# Side-chain replacements in a minibinder against SecB

The target was the preprotein translocase subunit SecB from Clostridia. Its binding site comprised a long β-strand, neighboring helical residues and a loop near the C-terminus.

Target sequence: MPNIELKAYQASEISFVNKLESGTRIELANKYSYNVGYSASNTCKGEFSIEVADKTNASKFSVKVVISGIFSFSSDMEKERIHVESFKMLFPYARALVTTITANAGIPPIIIPTIDIESQSIYKFEKPKE

Starting 77-residue minibinder: QISLSDLKPDESEKIRLIREEYKKEGGIEIIYKELEVEKKDDNGKIFEIIIRIYYYNDGDNEYFSITIEFTSILIIN

Backbone model:
């Protein structure tokens, strides 16, 4: 039976800067990244990076978190399933960190939107036309 | 608030598939996909969302990545 397990988790970066005046309205540039690298012995490392910053003045406002998890999976688990399941296992930790940082910083909390990557056909690879 | 669960390629205004490199000898495979979507929130505000997917496998190294970029609004207390 295919399965996947989160063996270890850590945050390698947690940062926050706010130098903006009270009442300021800004546009935020949001960038989320999820990367999976495979190694021998049915293990992989998933890395979730969230960066949210003032679109024109990143030195005046930014929050960034980088978390990673080490996963073990059964040899019969397909790589697309590993990517999707490991994403779903790490996402709550990344979301909670951003929410906690911003809520405790005295600003409206930044809540990372729900991402349902399983239902998106964009994960299917298409062969190039010849 | 933007929900990314609603993104579908057939609902997108623009889809571009770019293949950087594909080599059959040695089994190297590179796949790149980019999707650009416009969404409206409940207030009619328009947001552009860019999603990039990348896959690489040369037999020795294998990795998968997705990036998502968009603009949102914040008012400082």
């Amino acid at each position: 039976m295919p399965n996947i397990e989160l063996k270890a988790y850590q945050a390698s970066e947690i940062s926050f800067v706010n130098k903006l005046e009270s009442g300021t309205r800004i546009e935020l540039a949001n960038k989320y990244s999820y990367n999976v690298g495979y190694s021998a012995s049915n293990t992989c490392k998933g890395e979730f990076s969230i960066e949210v910053a003032d679109k024109t003045n990143a030195s005046k406002f930014s929050v960034k978190v980088v978390i990673s998890g080490i996963f073990s999976f059964s040899s019969d688990m397909e790589k697309e399933r590993i990517h999707v399941e490991s994403f779903k296992m790490l996402f709550p930790y990344a979301r909670a960190l951003v929410t906690t940082i911003t809520a405790n910083a005295g600003i409206p909390p930044i809540i990372i939107p729900t991402i349902d990557i399983e239902s998106q056909s964009i994960y299917k690879f298409e062969k190039p036309k010849e | 608030q933007i929900s990314l669960s609603d993104l579908k390629p057939d609902e997108s205004e623009k889809i571009r598939l770019i293949r950087e490199e594909y080599k059959k000898e040695g089994g190297i495979e590179i796949i790149y996909k980019e999707l650009e979507v416009e969404k409206k929130d409940d207030n009619g505000k328009i947001f552009e969302i860019i999603i990039r997917i990348y896959y690489y496998n040369d037999g020795d190294n294998e990795y998968f990545s997705i990036t998502i970029e968009f603009t949102s609004i914040l008012i400082i207390n």

The binder's fourth strand paired with the SecB backbone from Gly23 to Tyr38, while its other strands met the target loop between Ile122 and Pro128. Each variant was made from the best design so far, called the template, and compared with it. All structures and changes in binding were computed, not measured.

## 1. Variant E62M

E62M was predicted to destabilize the complex severely. Glu62, in the binder's fourth strand, had formed a salt bridge with SecB Lys79. Methionine kept the backbone hydrogen bond to target Tyr38 and still lay against both residues, but it carried no charge. The missing ion pair was the likely cause, although binder Phe64 also lost contact with SecB Phe125.

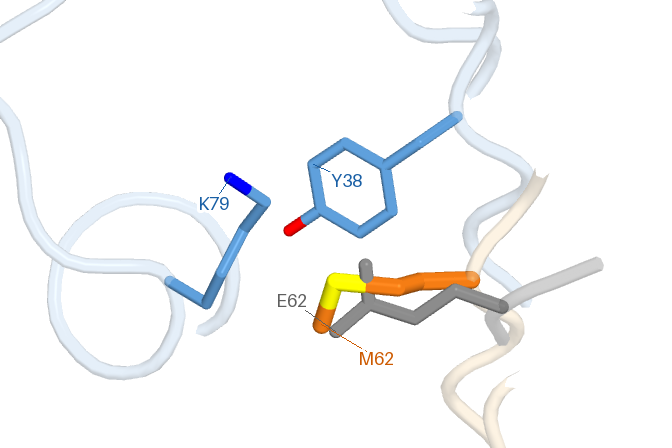
E62M is shown with SecB Tyr38 and Lys79, with the old side chain in gray, the new one in orange and target residues in blue. These views use one predicted model apiece and draw its polar contacts as dashes; some don't hold up in repeat predictions, and the text doesn't count them.

## 2. Variant L35P

With L35P, the modelled interface deteriorated sharply. Leu35 in the second strand had rested on SecB Ile122, whereas proline found no lasting partner, and the binder shifted on the target. Proline lacks an amide hydrogen and restricts backbone geometry, so it probably distorted the strand as well as removing a hydrophobic contact.

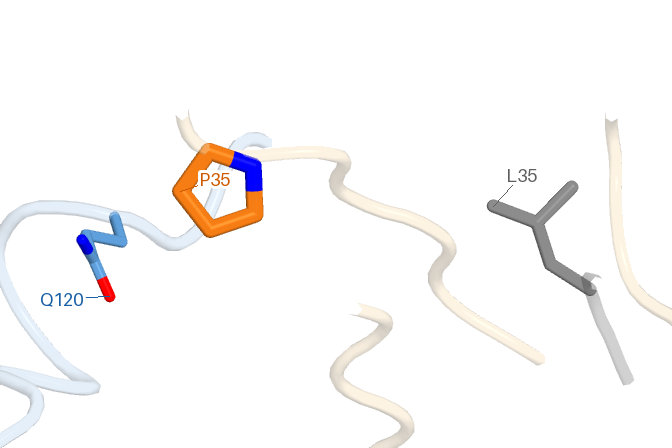
L35P is shown near SecB Gln120, with the old binder superimposed on the new pose.

## 3. Variant R19W

R19W outperformed the starting design in silico and became the template. Arg19 in the first strand had touched SecB Pro128, yet tryptophan made no persistent target contact. Elsewhere, binder Leu4 gained contact with target Pro113 and binder Tyr22 with target Lys127, while some packing by binder Lys33, Tyr55 and Glu62 disappeared. This exchange did not clearly explain the gain, which may have been indirect.

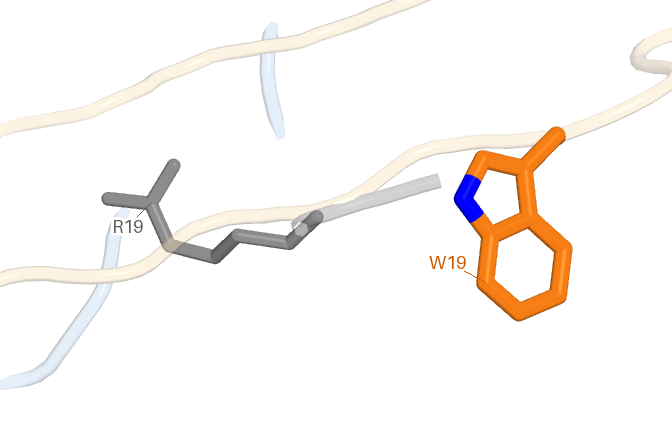
R19W is shown with the old binder overlaid on the new pose and no target residue close enough to draw.

## 4. Variant I31V

I31V left predicted binding essentially unchanged and was not retained. Both side chains reached from the second strand to SecB Phe125. Valine preserves the β-branched, hydrophobic character of isoleucine, and the extra carbon appeared dispensable.

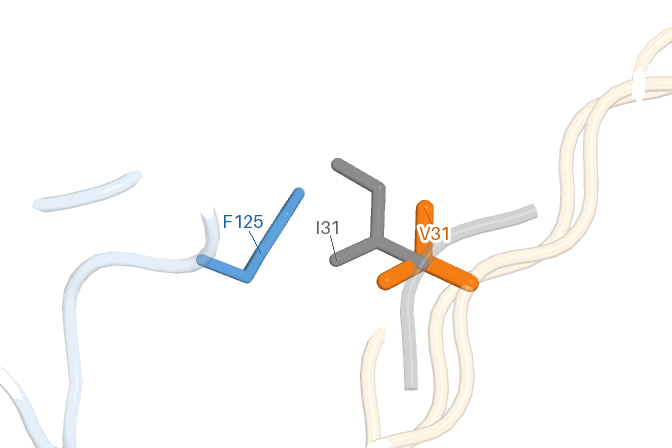
I31V is shown beside SecB Phe125.

## 5. Variant E62L+I66A

E62L+I66A was computed to be highly unfavorable. The binder could not be placed reliably, so its new contacts were unknown. In the template, Glu62 had paired with SecB Lys79, and Ile66 had lain against target Tyr34 and His83. Removing both a charge and hydrophobic bulk from the fourth strand plausibly cost two anchors, but their shares could not be separated.

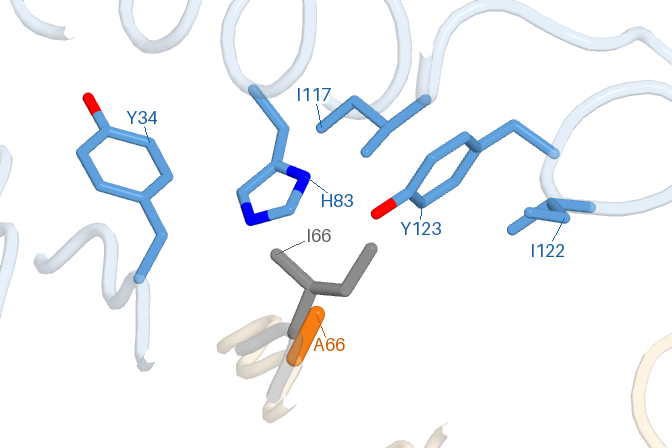
I66A is shown with SecB Tyr34, His83, Ile117, Ile122 and Tyr123.

## 6. Variant Y22V

The Y22V variant was predicted to bind much more weakly. Tyr22 had extended from the first strand to SecB Lys127 and Pro128, and valine held neither. Binder Ile31 and Lys33 also lost interactions with that loop. An aromatic ring offers a broad surface for proline and the aliphatic part of lysine, and valine was probably too short to substitute.

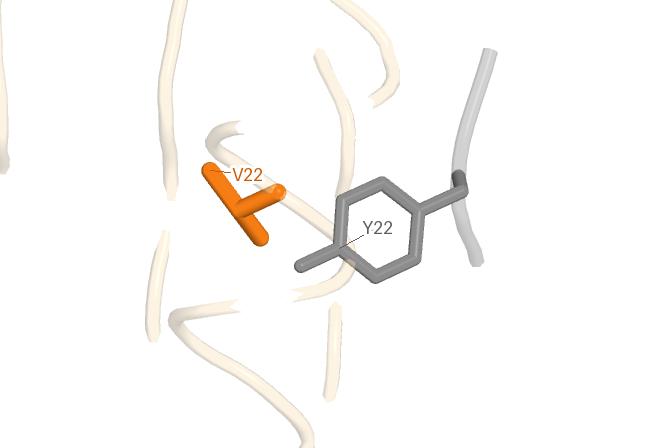
Y22V is shown with the old binder aligned to the new pose and no target residue within drawing range.

## 7. Variant Y63L

Y63L was computed to be roughly neutral, so the template kept tyrosine. Although it belonged to the fourth strand, Tyr63 only grazed SecB Val36, Gly37 and Tyr38. Leucine made similarly faint contact, suggesting that this side chain contributed little to the interface.

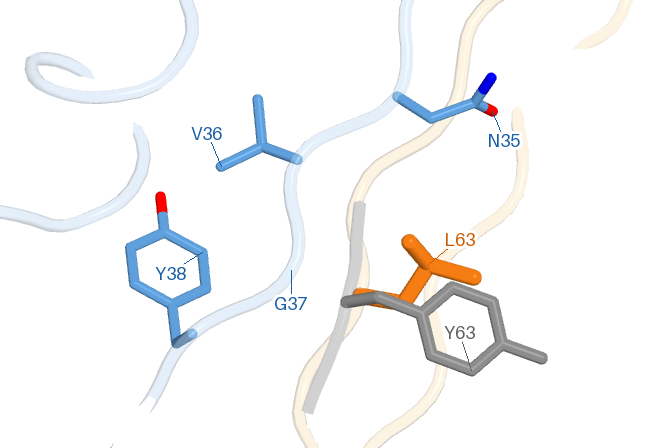
Y63L is shown alongside SecB Asn35, Val36, Gly37 and Tyr38.

## 8. Variant S65N+I66L

S65N+I66L was predicted to stabilize the complex, and both replacements joined R19W in the template. In the fourth strand, Ser65 had hydrogen-bonded to SecB Asn35; the longer asparagine, whose amide can both donate and accept, bonded to target Ser33 as well. Leu66 kept the backbone bond to SecB Tyr34 and the contact with His83, but exchanged packing against Tyr34 for target Phe87 and Ile117. Either the added polar bond or a better hydrophobic fit could have helped, since neither replacement was tested alone.

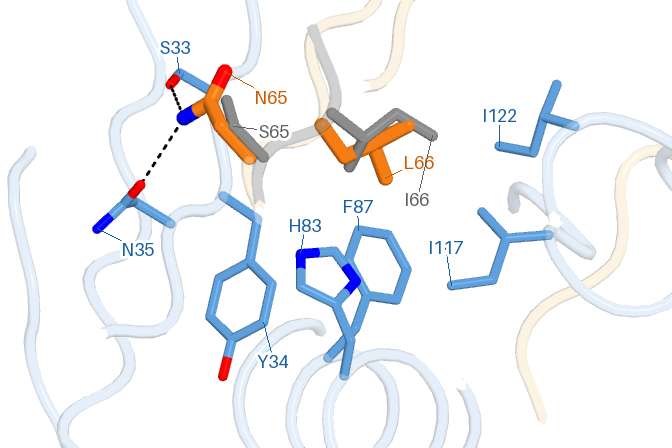
S65N+I66L is shown with SecB Ser33, Tyr34, Asn35, His83, Phe87, Ile117 and Ile122.

## 9. Variant S5I+I31Y

S5I+I31Y underperformed by a wide margin in silico. In the binder's N-terminal loop, Ile5 gained a backbone hydrogen bond to SecB Gln120 that serine had lacked. Tyr31 touched target Phe125, as isoleucine had. However, binder Phe64 and Leu66 each lost an interaction with SecB His83. The contacts at the replaced positions did not themselves explain the decline.

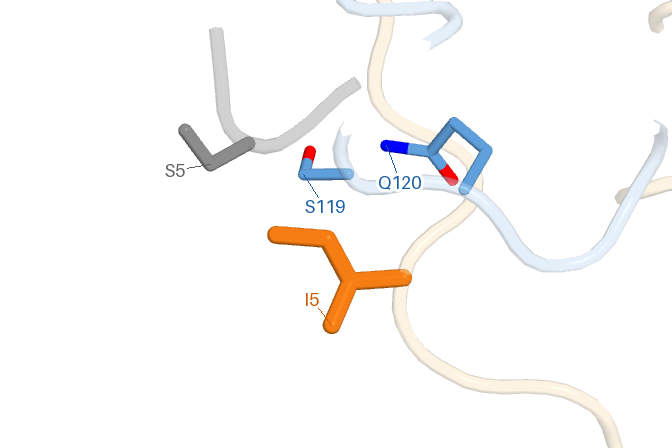
S5I is shown with SecB Ser119 and Gln120, with the old binder overlaid on the new pose.

## 10. Variant L4Y+I31Y

The modelled interface deteriorated greatly with L4Y+I31Y. Loop residue Leu4 had only brushed SecB Asp116, whereas Tyr4 contacted target Ser121 and made a backbone hydrogen bond to Ser119. Position 31 left SecB Phe125 for Lys127, with which tyrosine formed a hydrogen bond. These new bonds brought no net benefit. Two poor variants now shared I31Y, hinting that a large, polar ring was ill suited there.

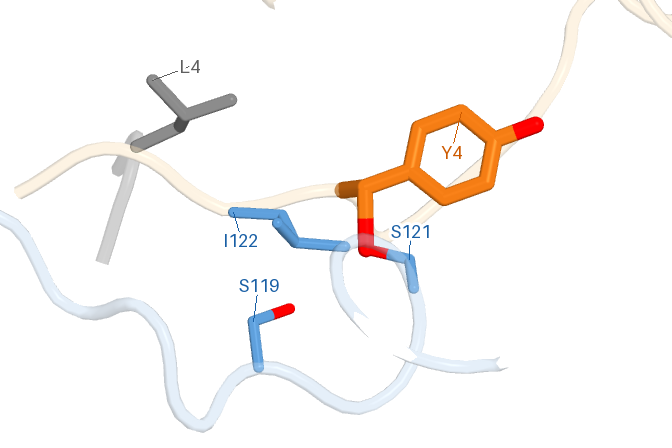
L4Y is shown with SecB Ser119, Ser121 and Ile122, with the old binder superimposed on the new pose.

## 11. Variant I51L+F64S

I51L+F64S was predicted to destabilize the complex strongly. In the third strand, Leu51 lost the contact that isoleucine had made with SecB Ile122. In the fourth, Phe64 had nestled among target Tyr38, Glu80, His83 and Tyr123; serine hydrogen-bonded to His83 but supplied none of that packing. Emptying this pocket was probably costly, although I51L may also have contributed.

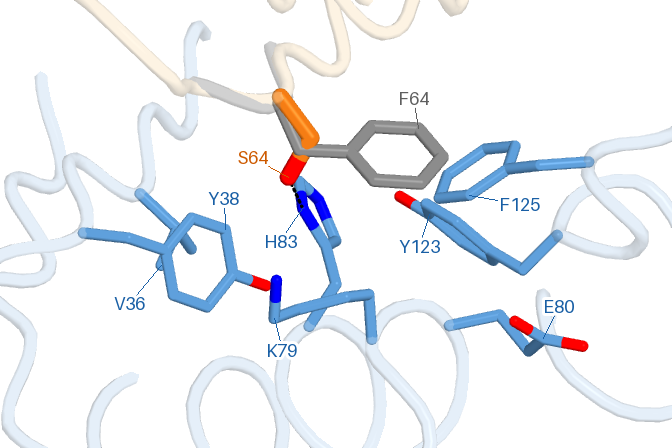
F64S is shown among SecB Val36, Tyr38, Lys79, Glu80, His83, Tyr123 and Phe125.

## 12. Variant F64I

Much weaker binding was predicted for F64I. Isoleucine retained most of phenylalanine's neighbors and added SecB Lys79, but no longer reached Tyr123 in the target's C-terminal loop. Binder Tyr22 and Lys33 also lost interactions with that loop, as they had in the preceding variant. The aromatic ring may therefore have helped position the loop, a role that hydrophobicity alone could not fill.

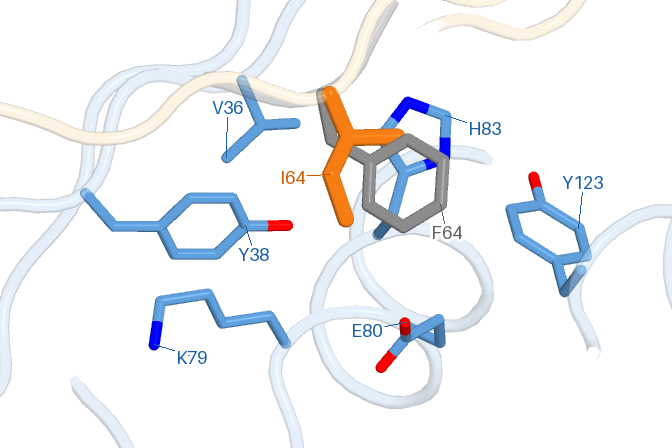
F64I is shown with SecB Val36, Tyr38, Lys79, Glu80, His83 and Tyr123.

## 13. Variant I15M+F70N

I15M+F70N was computed to be unfavorable. Ile15 in the first strand had scarcely met SecB Ser121, and methionine made no stable contact. Phe70 in the fourth strand had covered target Asn30, Tyr32 and Pro113, whereas asparagine offered only hydrogen bonds to Asn30. Loss of the aromatic surface seemed the likelier cause, though it was not isolated.

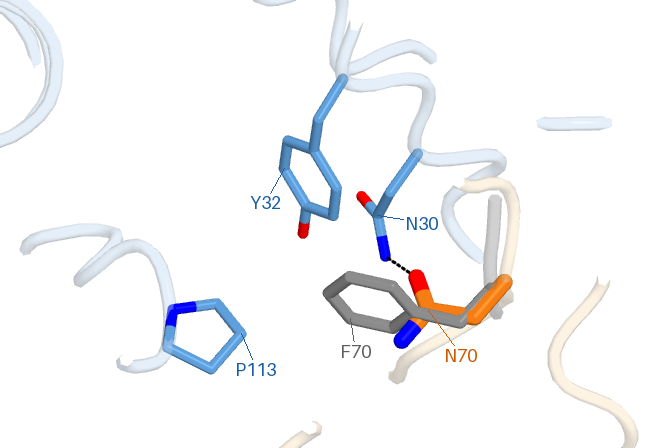
F70N is shown beside SecB Asn30, Tyr32 and Pro113.

## 14. Variant E62W

In silico, E62W greatly underperformed the template. Tryptophan preserved the interactions with SecB Tyr38 but lost both packing and the salt bridge with Lys79, and several contacts with the target's C-terminal loop vanished. Methionine, leucine (in a double replacement) and tryptophan had all fared poorly here, consistent with a need for negative charge.

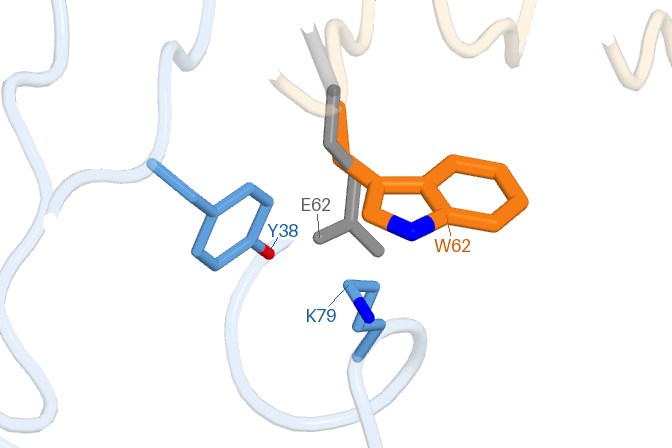
E62W is shown with SecB Tyr38 and Lys79.

## 15. Variant L66H+I68W

The L66H+I68W variant was predicted to bind more weakly. His66 gave up leucine's contacts with SecB His83 and Phe87 and bonded to the backbone of target Gln120. Its fourth-strand neighbor Ile68 had touched SecB Tyr32 and Ile115; tryptophan spread farther, onto residues including Tyr34, Phe87 and Ile117. Meanwhile, binder Ile31 and Lys33 lost interactions with the target's C-terminal loop, and binder Trp19 gained some. A polar ring beside a bulky one may have crowded this hydrophobic patch and displaced the loop.

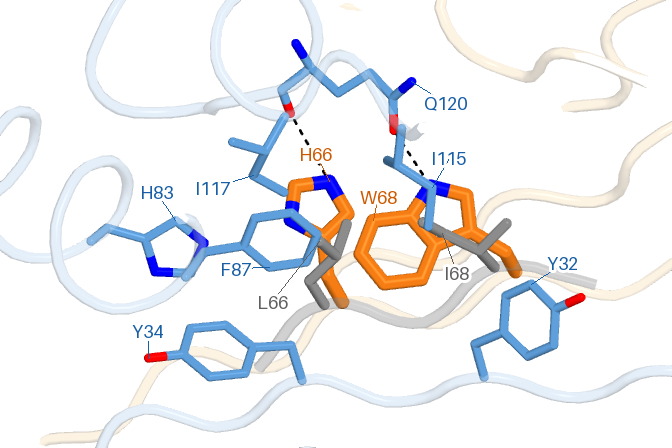
L66H+I68W is shown with SecB Tyr32, Tyr34, His83, Phe87, Ile115, Ile117 and Gln120.

## 16. Variant L4Y

L4Y alone made no appreciable difference in silico and was not carried forward. The loop residue merely traded a glancing contact with SecB Asp116 for one with Pro113. This tolerance suggested that the decline in variant 10 arose from I31Y, either by itself or in combination with L4Y.

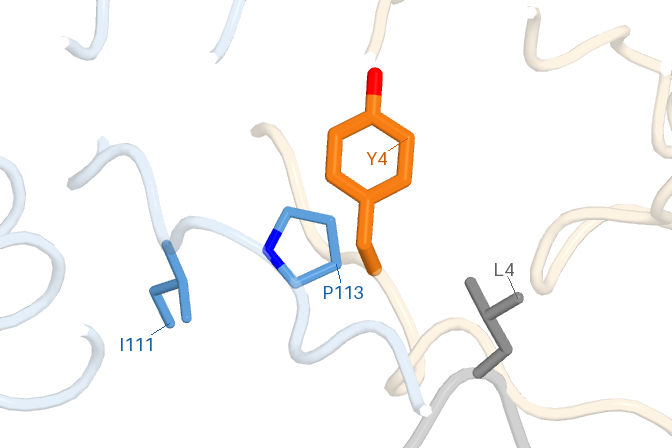
L4Y is shown near SecB Ile111 and Pro113, with the old binder aligned to the new pose.

## 17. Variant T67I

T67I was computed to be strongly unfavorable. Thr67 in the fourth strand had rested against SecB Ser33, while isoleucine contacted Lys31 instead. Binder Phe64 lost target Tyr38, and binder Tyr22 lost target Lys127 and Pro128. The smaller, polar threonine may have better suited this polar face of the target strand, but the local change hardly explained so large an effect.

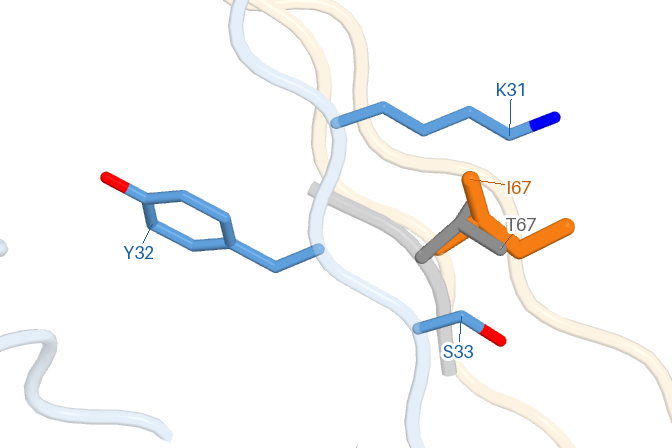
T67I is shown alongside SecB Lys31, Tyr32 and Ser33.

## 18. Variant L4N+V37S

With L4N+V37S, the modelled interface deteriorated severely. Neither Leu4 in the loop nor Val37 in the second strand had firmly engaged SecB, and their replacements did not either. Nevertheless, the binder moved, and its Lys33 lost hydrogen bonds to the backbone of target Ser121 and Lys124. Making two hydrophobic residues polar may have disturbed the binder's own structure, although the interface contacts could not establish this.

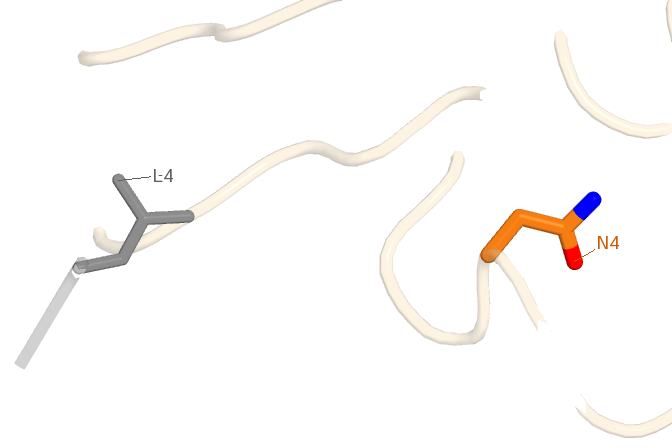
L4N is shown with the old binder overlaid on the new pose and no target residue near enough to include.

## What SecB wants from a binder

The best design was variant 8, which carried R19W+S65N+I66L. It was predicted to bind far more tightly than the starting design, and its interface was modelled with confidence.

Final sequence: QISLSDLKPDESEKIRLIWEEYKKEGGIEIIYKELEVEKKDDNGKIFEIIIRIYYYNDGDNEYFNLTIEFTSILIIN

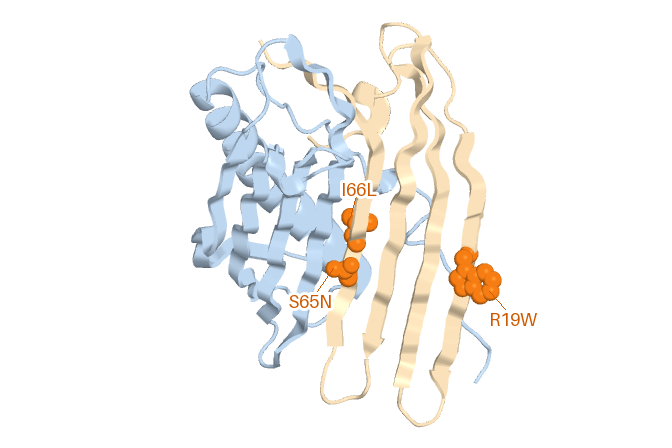
The final complex is shown with SecB in pale blue, the binder in pale orange and side chains that differ from the start as orange spheres.

The predictions favored a long binder strand paired with the SecB backbone and anchored by well-matched side chains: glutamate at 62 for target Lys79, an aromatic ring at 64 reaching target His83 and Tyr123, and probably another at 70 against target Tyr32 and Pro113. Between them, the preferred pattern alternated polar Asn65 and Thr67, facing SecB Ser33 and Asn35, with medium-sized aliphatic Leu66 and Ile68, facing the patch around SecB Phe87, Ile115 and Ile117. Binder residues 71 to 77 extended the interface but were never varied.

The models also favored a hold on the target's C-terminal loop, through aromatic Tyr22, isoleucine or valine at 31, hydrogen bonds from Lys33, and aliphatic residues at 35, 51 and 53 around SecB Ile122. Tryptophan was preferred to arginine at 19 for no clear structural reason, while tyrosine at 4 and leucine at 63 were tolerated.

The predictions argued against neutralizing binder position 62, shrinking the aromatic anchors, or placing proline at 35 or isoleucine at 67. Less directly, the double replacements counted against tyrosine at 31, histidine and tryptophan together at 66 and 68, and asparagine and serine together at 4 and 37. Added contacts were no guarantee of tighter predicted binding, particularly when they came at the expense of existing ones.